The target is DndE, a DNA sulfur modification protein from Pseudomonas.

Target sequence: MIIDRIRLTAAAKVQLSTLKRRYGLEHNNTICRYALCMSLATPGELIQEELSFLGGLEIDWKTFTTGNEDFYINLVKAWSENNAQHVDDESIKRYITLHVHRGLSFLSGRSERLEFMLE

Starting binder sequence: MPTPEELERDLREALRANEVLVGRRDPELEAKIEEVRRAGMRASRSGSPEDLRRFREAYRELMEAINAKR

Predicted starting complex, target first:
């Protein structure tokens, strides 16, 4: 219940379309889950910035997690505690969104890694 | 709805993508990834403070191991 959907920027929507076409993936949620996990595993501070969702895309949280809603919330909370970040609901919701966007940028710039995952 | 196998594959593949930056498979990291998956699924099912604490510890250990290998 912390989050009911993931909102993506217009730029992220374009990145997502490109990644789907490049690697033959059918579903946005699969790529966005990869993006979230990649960002969580990458060291470095998560840059706090305001995102504009005009012209973007929304993915229902249950669809995004394939029904594993609590697992991914707890995974991001573990990241927050490991990085001395806040663990309140609003912060976790923001971190989920920021991590997905950072991961999509990583995937877009690192096609070699995604190609390996798809083989 | 929740399938442990799908969760394991998603997490493993994303964390393996990070490992590929170093150009090898690492059995130590594979074992820690599996522990994160196992503890995370247990914590999701039980919701207990103890299981959540174990999950957080497993995550911390994985991140420390990744950092040590960069």
């Amino acid at each position: 219940m912390i989050i009911d959907r993931i909102r993506l920027t217009a730029a992220a929507k374009v990145q997502l379309s490109t990644l789907k076409r490049r690697y033959g993936l059918e579903h946005n949620n699969t790529i966005c889950r990869y993006a979230l996990c990649m960002s969580l595993a990458t060291p470095g501070e998560l840059i706090q910035e305001e995102l504009s969702f005009l012209g973007g895309l929304e993915i229902d949280w249950k669809t995004f997690t394939t029904g594993n809603e609590d697992f991914y919330i707890n995974l991001v909370k573990a990241w927050s505690e490991n990085n001395a970040q806040h663990v309140d609901d609003e912060s976790i919701k923001r971190y989920i969104t920021l991590h997905v966007h950072r991961g999509l940028s990583f995937l877009s710039g690192r096609s070699e890694r995604l190609e390996f995952m798809l083989e | 709805m929740p399938t442990p196998e799908e969760l394991e594959r998603d997490l493993r593949e994303a964390l393996r993508a990070n490992e590929v930056l170093v150009g090898r498979r690492d059995p130590e990291l594979e074992a820690k990834i599996e522990e994160v998956r196992r503890a995370g699924m247990r914590a999701s099912r039980s919701g207990s403070p103890e299981d959540l604490r174990r999950f957080r510890e497993a995550y911390r250990e994985l991140m420390e191991a990744i950092n040590a290998k960069r």

Every structure and binding effect here is predicted by computation, and none is measured in a laboratory.

What would you expect from the binder mutation M1→Y? Expect weaker binding, likely. M1 sits in the binder's opening loop with no lasting hold on the target, yet the tyrosine variant cannot be placed reliably. The contacts do not explain the loss, and the starting design remains the current lead.

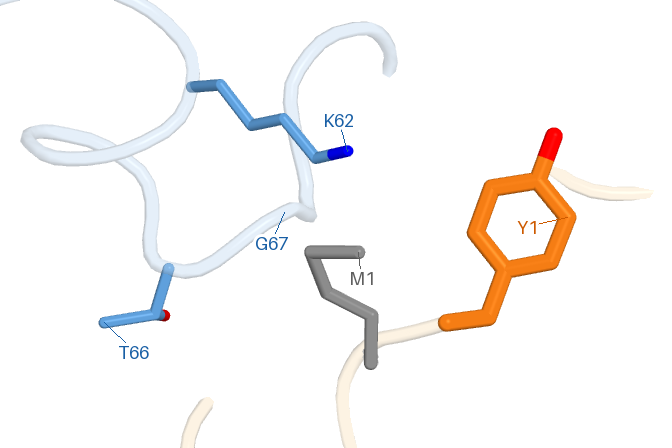
M1→Y on the earlier pose, with the old side chain gray, the new one orange, and target K62, T66 and G67 blue. Here and below, any dashes link polar atoms that lie close in one sampled model; the text goes by what most predictions agree on, which may be fewer bonds.

Is the R70→M variant a stronger binder? No, it is predicted to be weaker. At the binder's other end, R70 rests against target P43, whereas the variant has no clear binding position. Methionine is also long and flexible, so the missing feature may be arginine's charged, hydrogen-bonding tip.

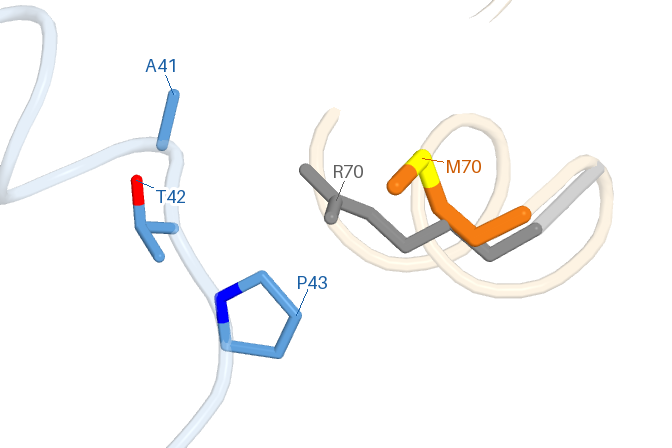
R70→M on the earlier pose, with target A41, T42 and P43.

Do P2→I, A14→P and F55→I together make a better or a worse binder? A worse one, by prediction. Originally, P2 grazes target T66, A14 grazes target Y34, C37 and M38, and F55 packs against target N74 and L75. The variant's placement is uncertain. Proline could distort helix 1, and isoleucine could pack less fully from helix 3, but this round cannot separate the effects.

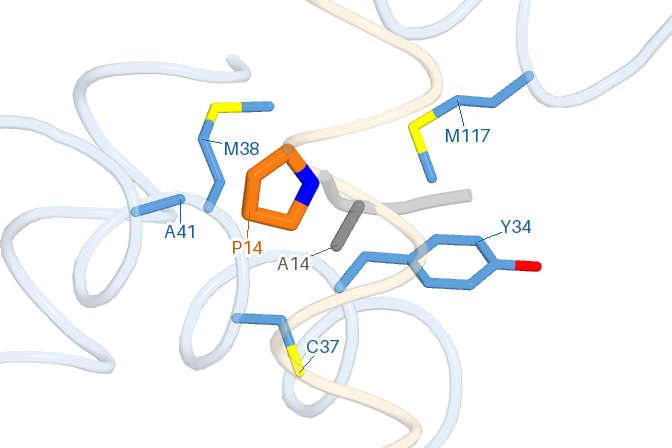
A14→P on the earlier pose, with target Y34, C37 and M38.

What should happen with A17→K? Expect binding to weaken. A17, in helix 1, lightly touches target M38, and with lysine no dependable arrangement emerges. A long, charged side chain probably suits this nonpolar neighbor poorly.

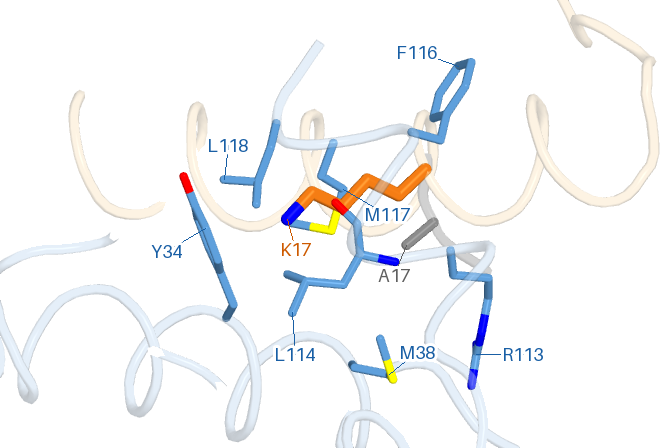
A17→K on the earlier pose, with target Y34, M38 and M117.

Does F55→W strengthen binding? No, the modelled binding is weaker. The phenylalanine lies against target N74 and L75, while the tryptophan variant finds no convincing fit. Both side chains are aromatic, which suggests that the larger ring system has the wrong size or shape for the space.

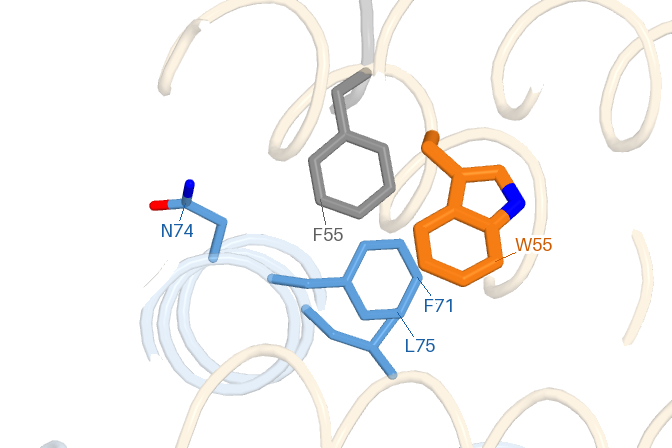
F55→W on the earlier pose, with target F71, N74 and L75.

Would you judge E19→V better or worse? Far better, the prediction says. E19, in helix 1, has no consistent partner, and valine only brushes target F116, but the whole binder shifts. Its L11 now packs against target Y72, E13 hydrogen-bonds to target Y34, and A17 meets target M38. Meanwhile, binder Y59 gives up its hydrogen bond to the backbone of target L40 and its contact with N82. Removing a charge near a nonpolar surface may let helix 1 settle more closely. This variant becomes the current lead.

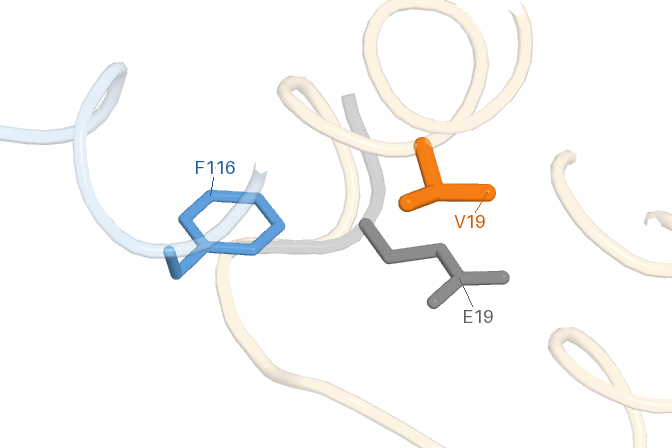
E19→V beside target F116.

What would you expect from adding S44→Y? Expect much weaker binding. In helix 2, S44 hydrogen-bonds to the backbone of target F71, and with tyrosine the complex is no longer well defined. Tyrosine also has a hydroxyl, but carries it beyond a bulky ring, probably too far out for so close an approach.

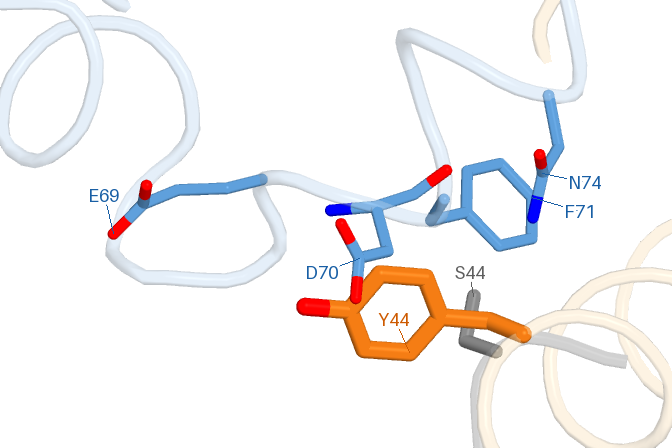
S44→Y on the earlier pose, with target D70, F71 and N74.

Is a variant with L7→I, R38→K and Y59→A stronger? No, it is predicted to be far weaker. In the current lead, L7 touches target T66, R38 has no regular partner, and Y59 lies against target L75, A78 and W79. The variant cannot be positioned with confidence. Losing the tyrosine ring is the natural suspect, although this round alone cannot assign blame.

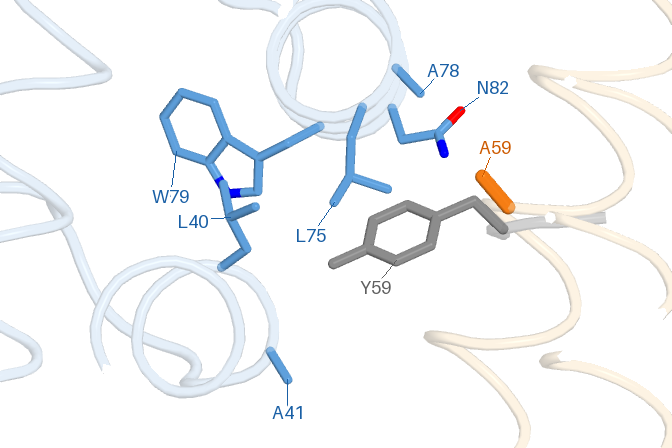
Y59→A on the earlier pose, with target L75, A78 and W79.

Does L11→A make the binder better or worse? Neither; predicted binding stays comparable. From helix 1, leucine reaches target N68, F71 and Y72, while alanine keeps only F71. Among other adjustments, binder A14 trades target Y34 for R33 and Y72, and binder M41 picks up target N68, which may compensate. The current lead keeps its leucine.

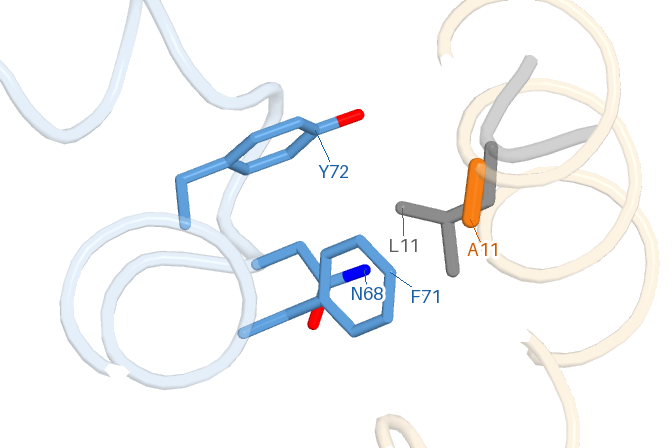
L11→A with target N68, F71 and Y72.

What might E13→V do? Expect roughly unchanged binding. E13 hydrogen-bonds to target Y34 and packs against Y34 and L118, whereas valine retains just the packing with Y34. The hydrogen bond seems to add little, perhaps because water can satisfy both partners nearly as well. The mutation is not carried forward.

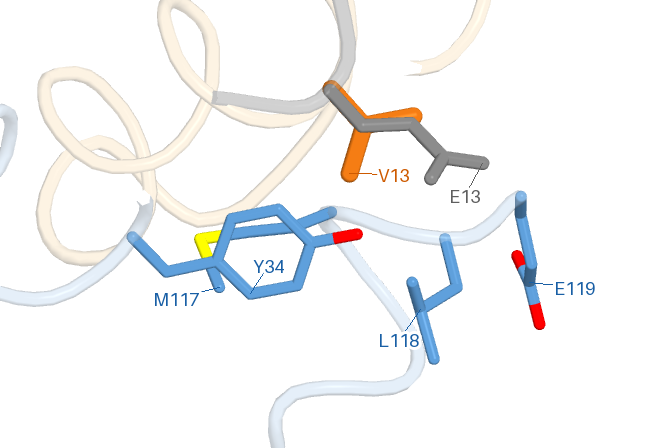
E13→V with target Y34 and L118.

Do L11→A, V20→H and M41→L give a stronger binder? No, a weaker one in the calculation. A11 again keeps only target F71, and L41 meets F71 much as methionine does. In helix 1, V20 packs against target M38 and M117, but histidine holds only M117. Since L11→A is tolerated alone, suspicion falls on the more polar histidine, though M41→L or the combination could be responsible.

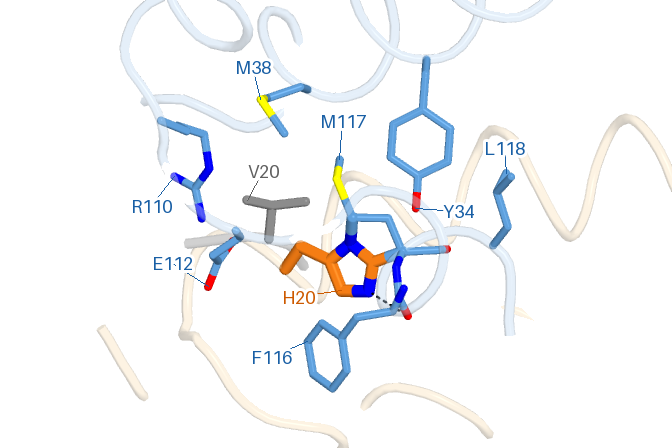
V20→H with target M38, F116 and M117.

How would you rate Y59→E, better or worse? Far worse, as modelled. Tyrosine extends from helix 3 across target L75, A78 and W79, and the glutamate variant has no trustworthy placement. It likely sacrifices broad packing while bringing a charge to a hydrophobic patch.

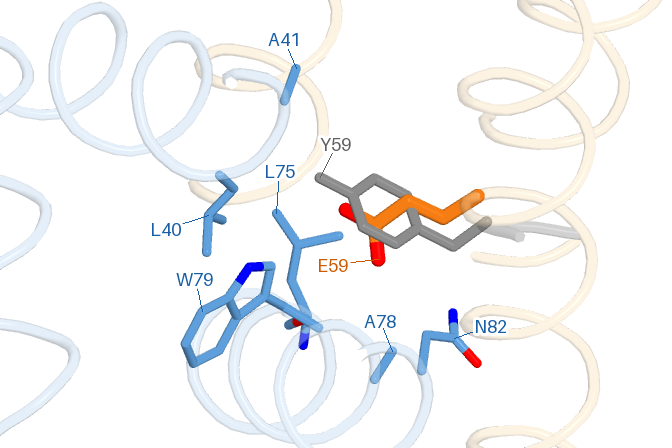
Y59→E on the earlier pose, with target L75, A78 and W79.

What would you anticipate for R12→P? Expect about the same binding. Neither residue engages the target steadily. Binder L21 gains contact with target A41, while binder E13 loses its hydrogen bond to target Y34 and M41 its packing against target F71. Proline usually strains a helix, so this tolerance within helix 1 is a poor basis for a general rule. The current lead stands.

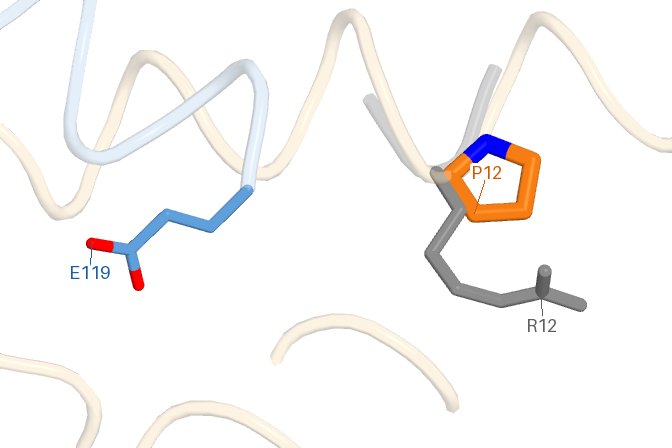
R12→P with target E119.

Is Y59→A, on its own, a stronger binder? No, its predicted binding is far weaker. A methyl group can hardly cover target L75, A78 and W79 as the ring does, and no reliable complex results. This mutation is enough to account for the loss seen when it accompanies L7→I and R38→K. With alanine and glutamate both faring badly, the missing ring is the likely common cause.

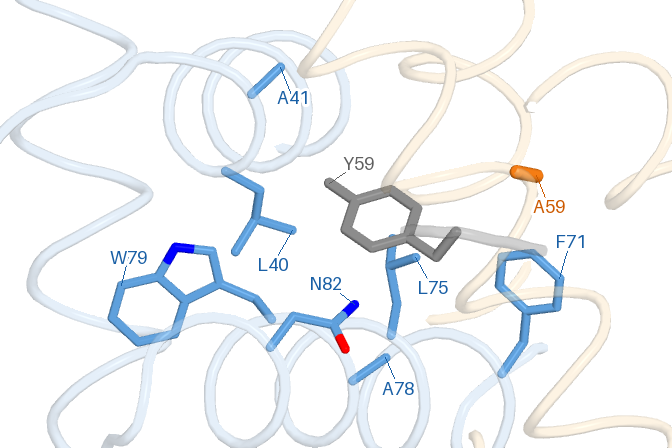
Y59→A on the earlier pose, with target L40, L75, A78 and W79.

Would D10→W, E13→Y and V20→I leave the binder better or worse? Worse, according to the prediction. Binder position 10 exchanges a salt bridge with target R33 for packing against T30 and Y34. Y13 spreads over target Y34, M117, L118 and E119 without glutamate's hydrogen bond. I20 merely skims target R113 and F116, where valine packs against M38 and M117. The new aromatic contacts apparently fail to offset what is lost, but no single mutation can be blamed.

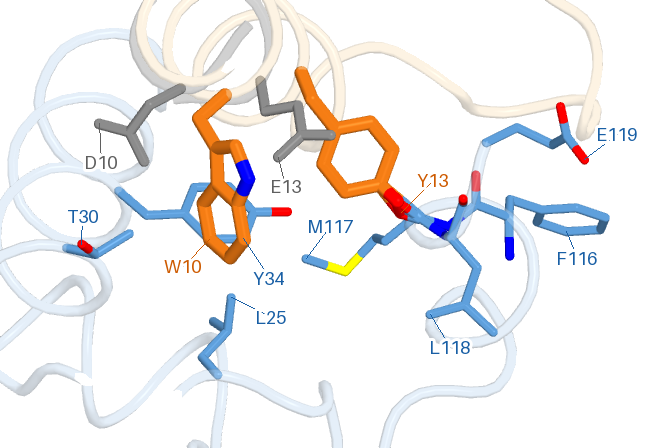
E13→Y and D10→W, with the old binder laid onto the new pose, near target T30, Y34, M117 and L118.

What do you expect of R37→K? Expect much weaker binding, probably. Either side chain only grazes target F71 from helix 2. Elsewhere, binder A17 loses its packing against target Y34, M38 and M117, although binder A14, S44 and Y59 gain contacts. The local contacts do not explain so large a drop; arginine may help indirectly by keeping helix 1 seated.

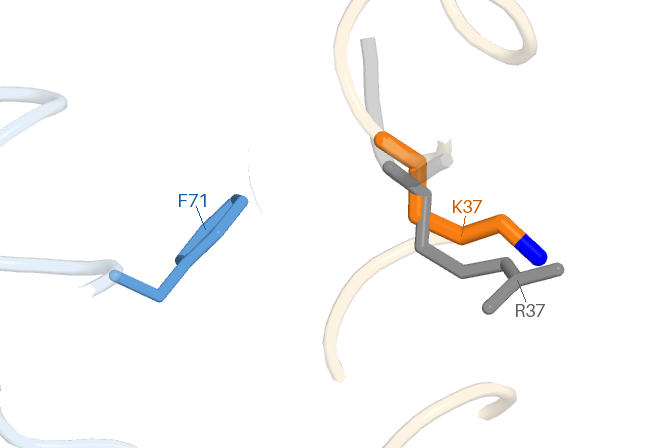
R37→K beside target F71.

Does the D10→E variant bind more strongly? No, it is predicted to bind about as well. Both acids form a salt bridge with target R33, so the extra length seems easy to accommodate. The current lead keeps aspartate.

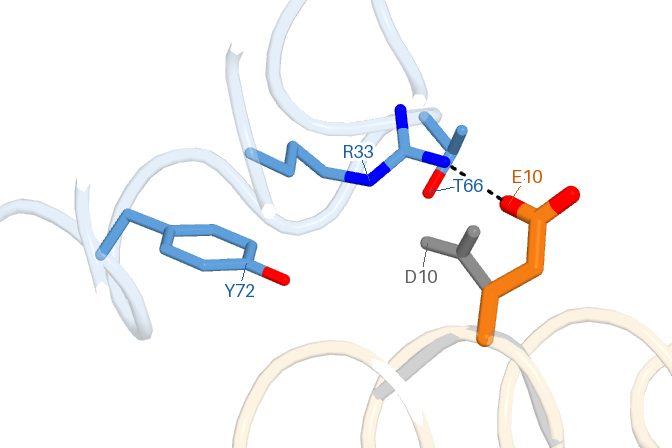
D10→E with target R33, T66 and Y72.

Can you tell whether L11→A, N18→M and V36→L make a better or a worse binder? A far better one, by prediction. In helix 1, N18 touches only target A41, whereas methionine reaches C37, L40, A41 and L75. A11 keeps target F71, and binder position 36, in helix 2, moves its faint contact from target F71 to L75. Binder L7 gains target N68, and A14 trades target Y34 for R33 and Y72. The gain comes despite the loss of binder D10's salt bridge and E13's hydrogen bond. A flexible, nonpolar methionine filling a hydrophobic patch is the most plausible reason, since L11→A alone changes little, but N18→M is never tested separately. All three mutations are kept.

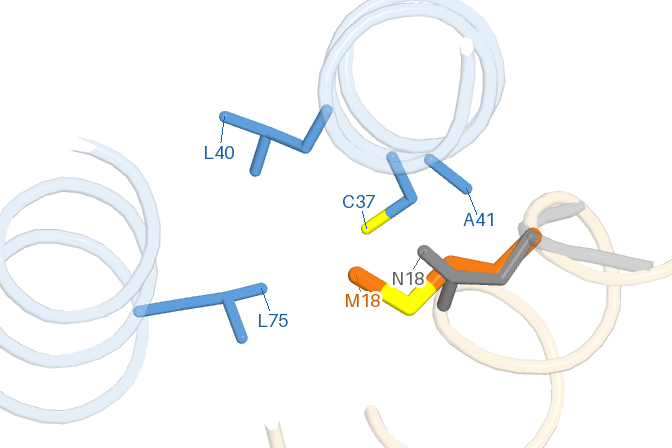
N18→M with target C37, L40, A41 and L75.

The best design overall thus carries L11→A, N18→M, E19→V and V36→L. Its interface is modelled with confidence, and it is predicted to bind far better than the start.

Final binder sequence: MPTPEELERDAREALRAMVVLVGRRDPELEAKIEELRRAGMRASRSGSPEDLRRFREAYRELMEAINAKR

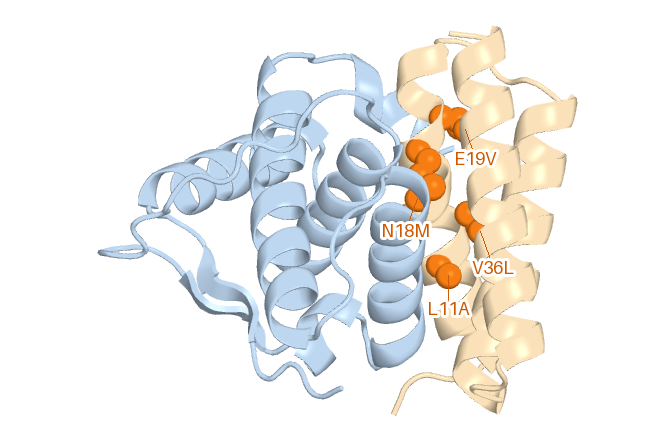
The whole final complex, with the target pale blue, the binder pale orange, and side chains that differ from the start as orange spheres.

So what does this target want from a binder? The predictions favor a largely nonpolar face on helix 1. Small A14 and A17 sit close against the target, M18 reaches target C37, L40, A41 and L75, and valines at binder positions 19 and 20 meet target F116, M38 and M117. On helix 3, they favor phenylalanine at 55 against target N74 and L75, and especially tyrosine at 59 across target L75, A78 and W79. They also favor keeping the binder's small, hydrogen-bonding S44 and its arginines at 37 and 70. Binder positions 10 to 13 are more forgiving, each tolerating the single mutation tried there.

The changes to avoid, by the same predictions, are charge at binder positions 17 or 19, larger rings at 44 or 55, lysine at 37, and loss of the aromatic ring at 59.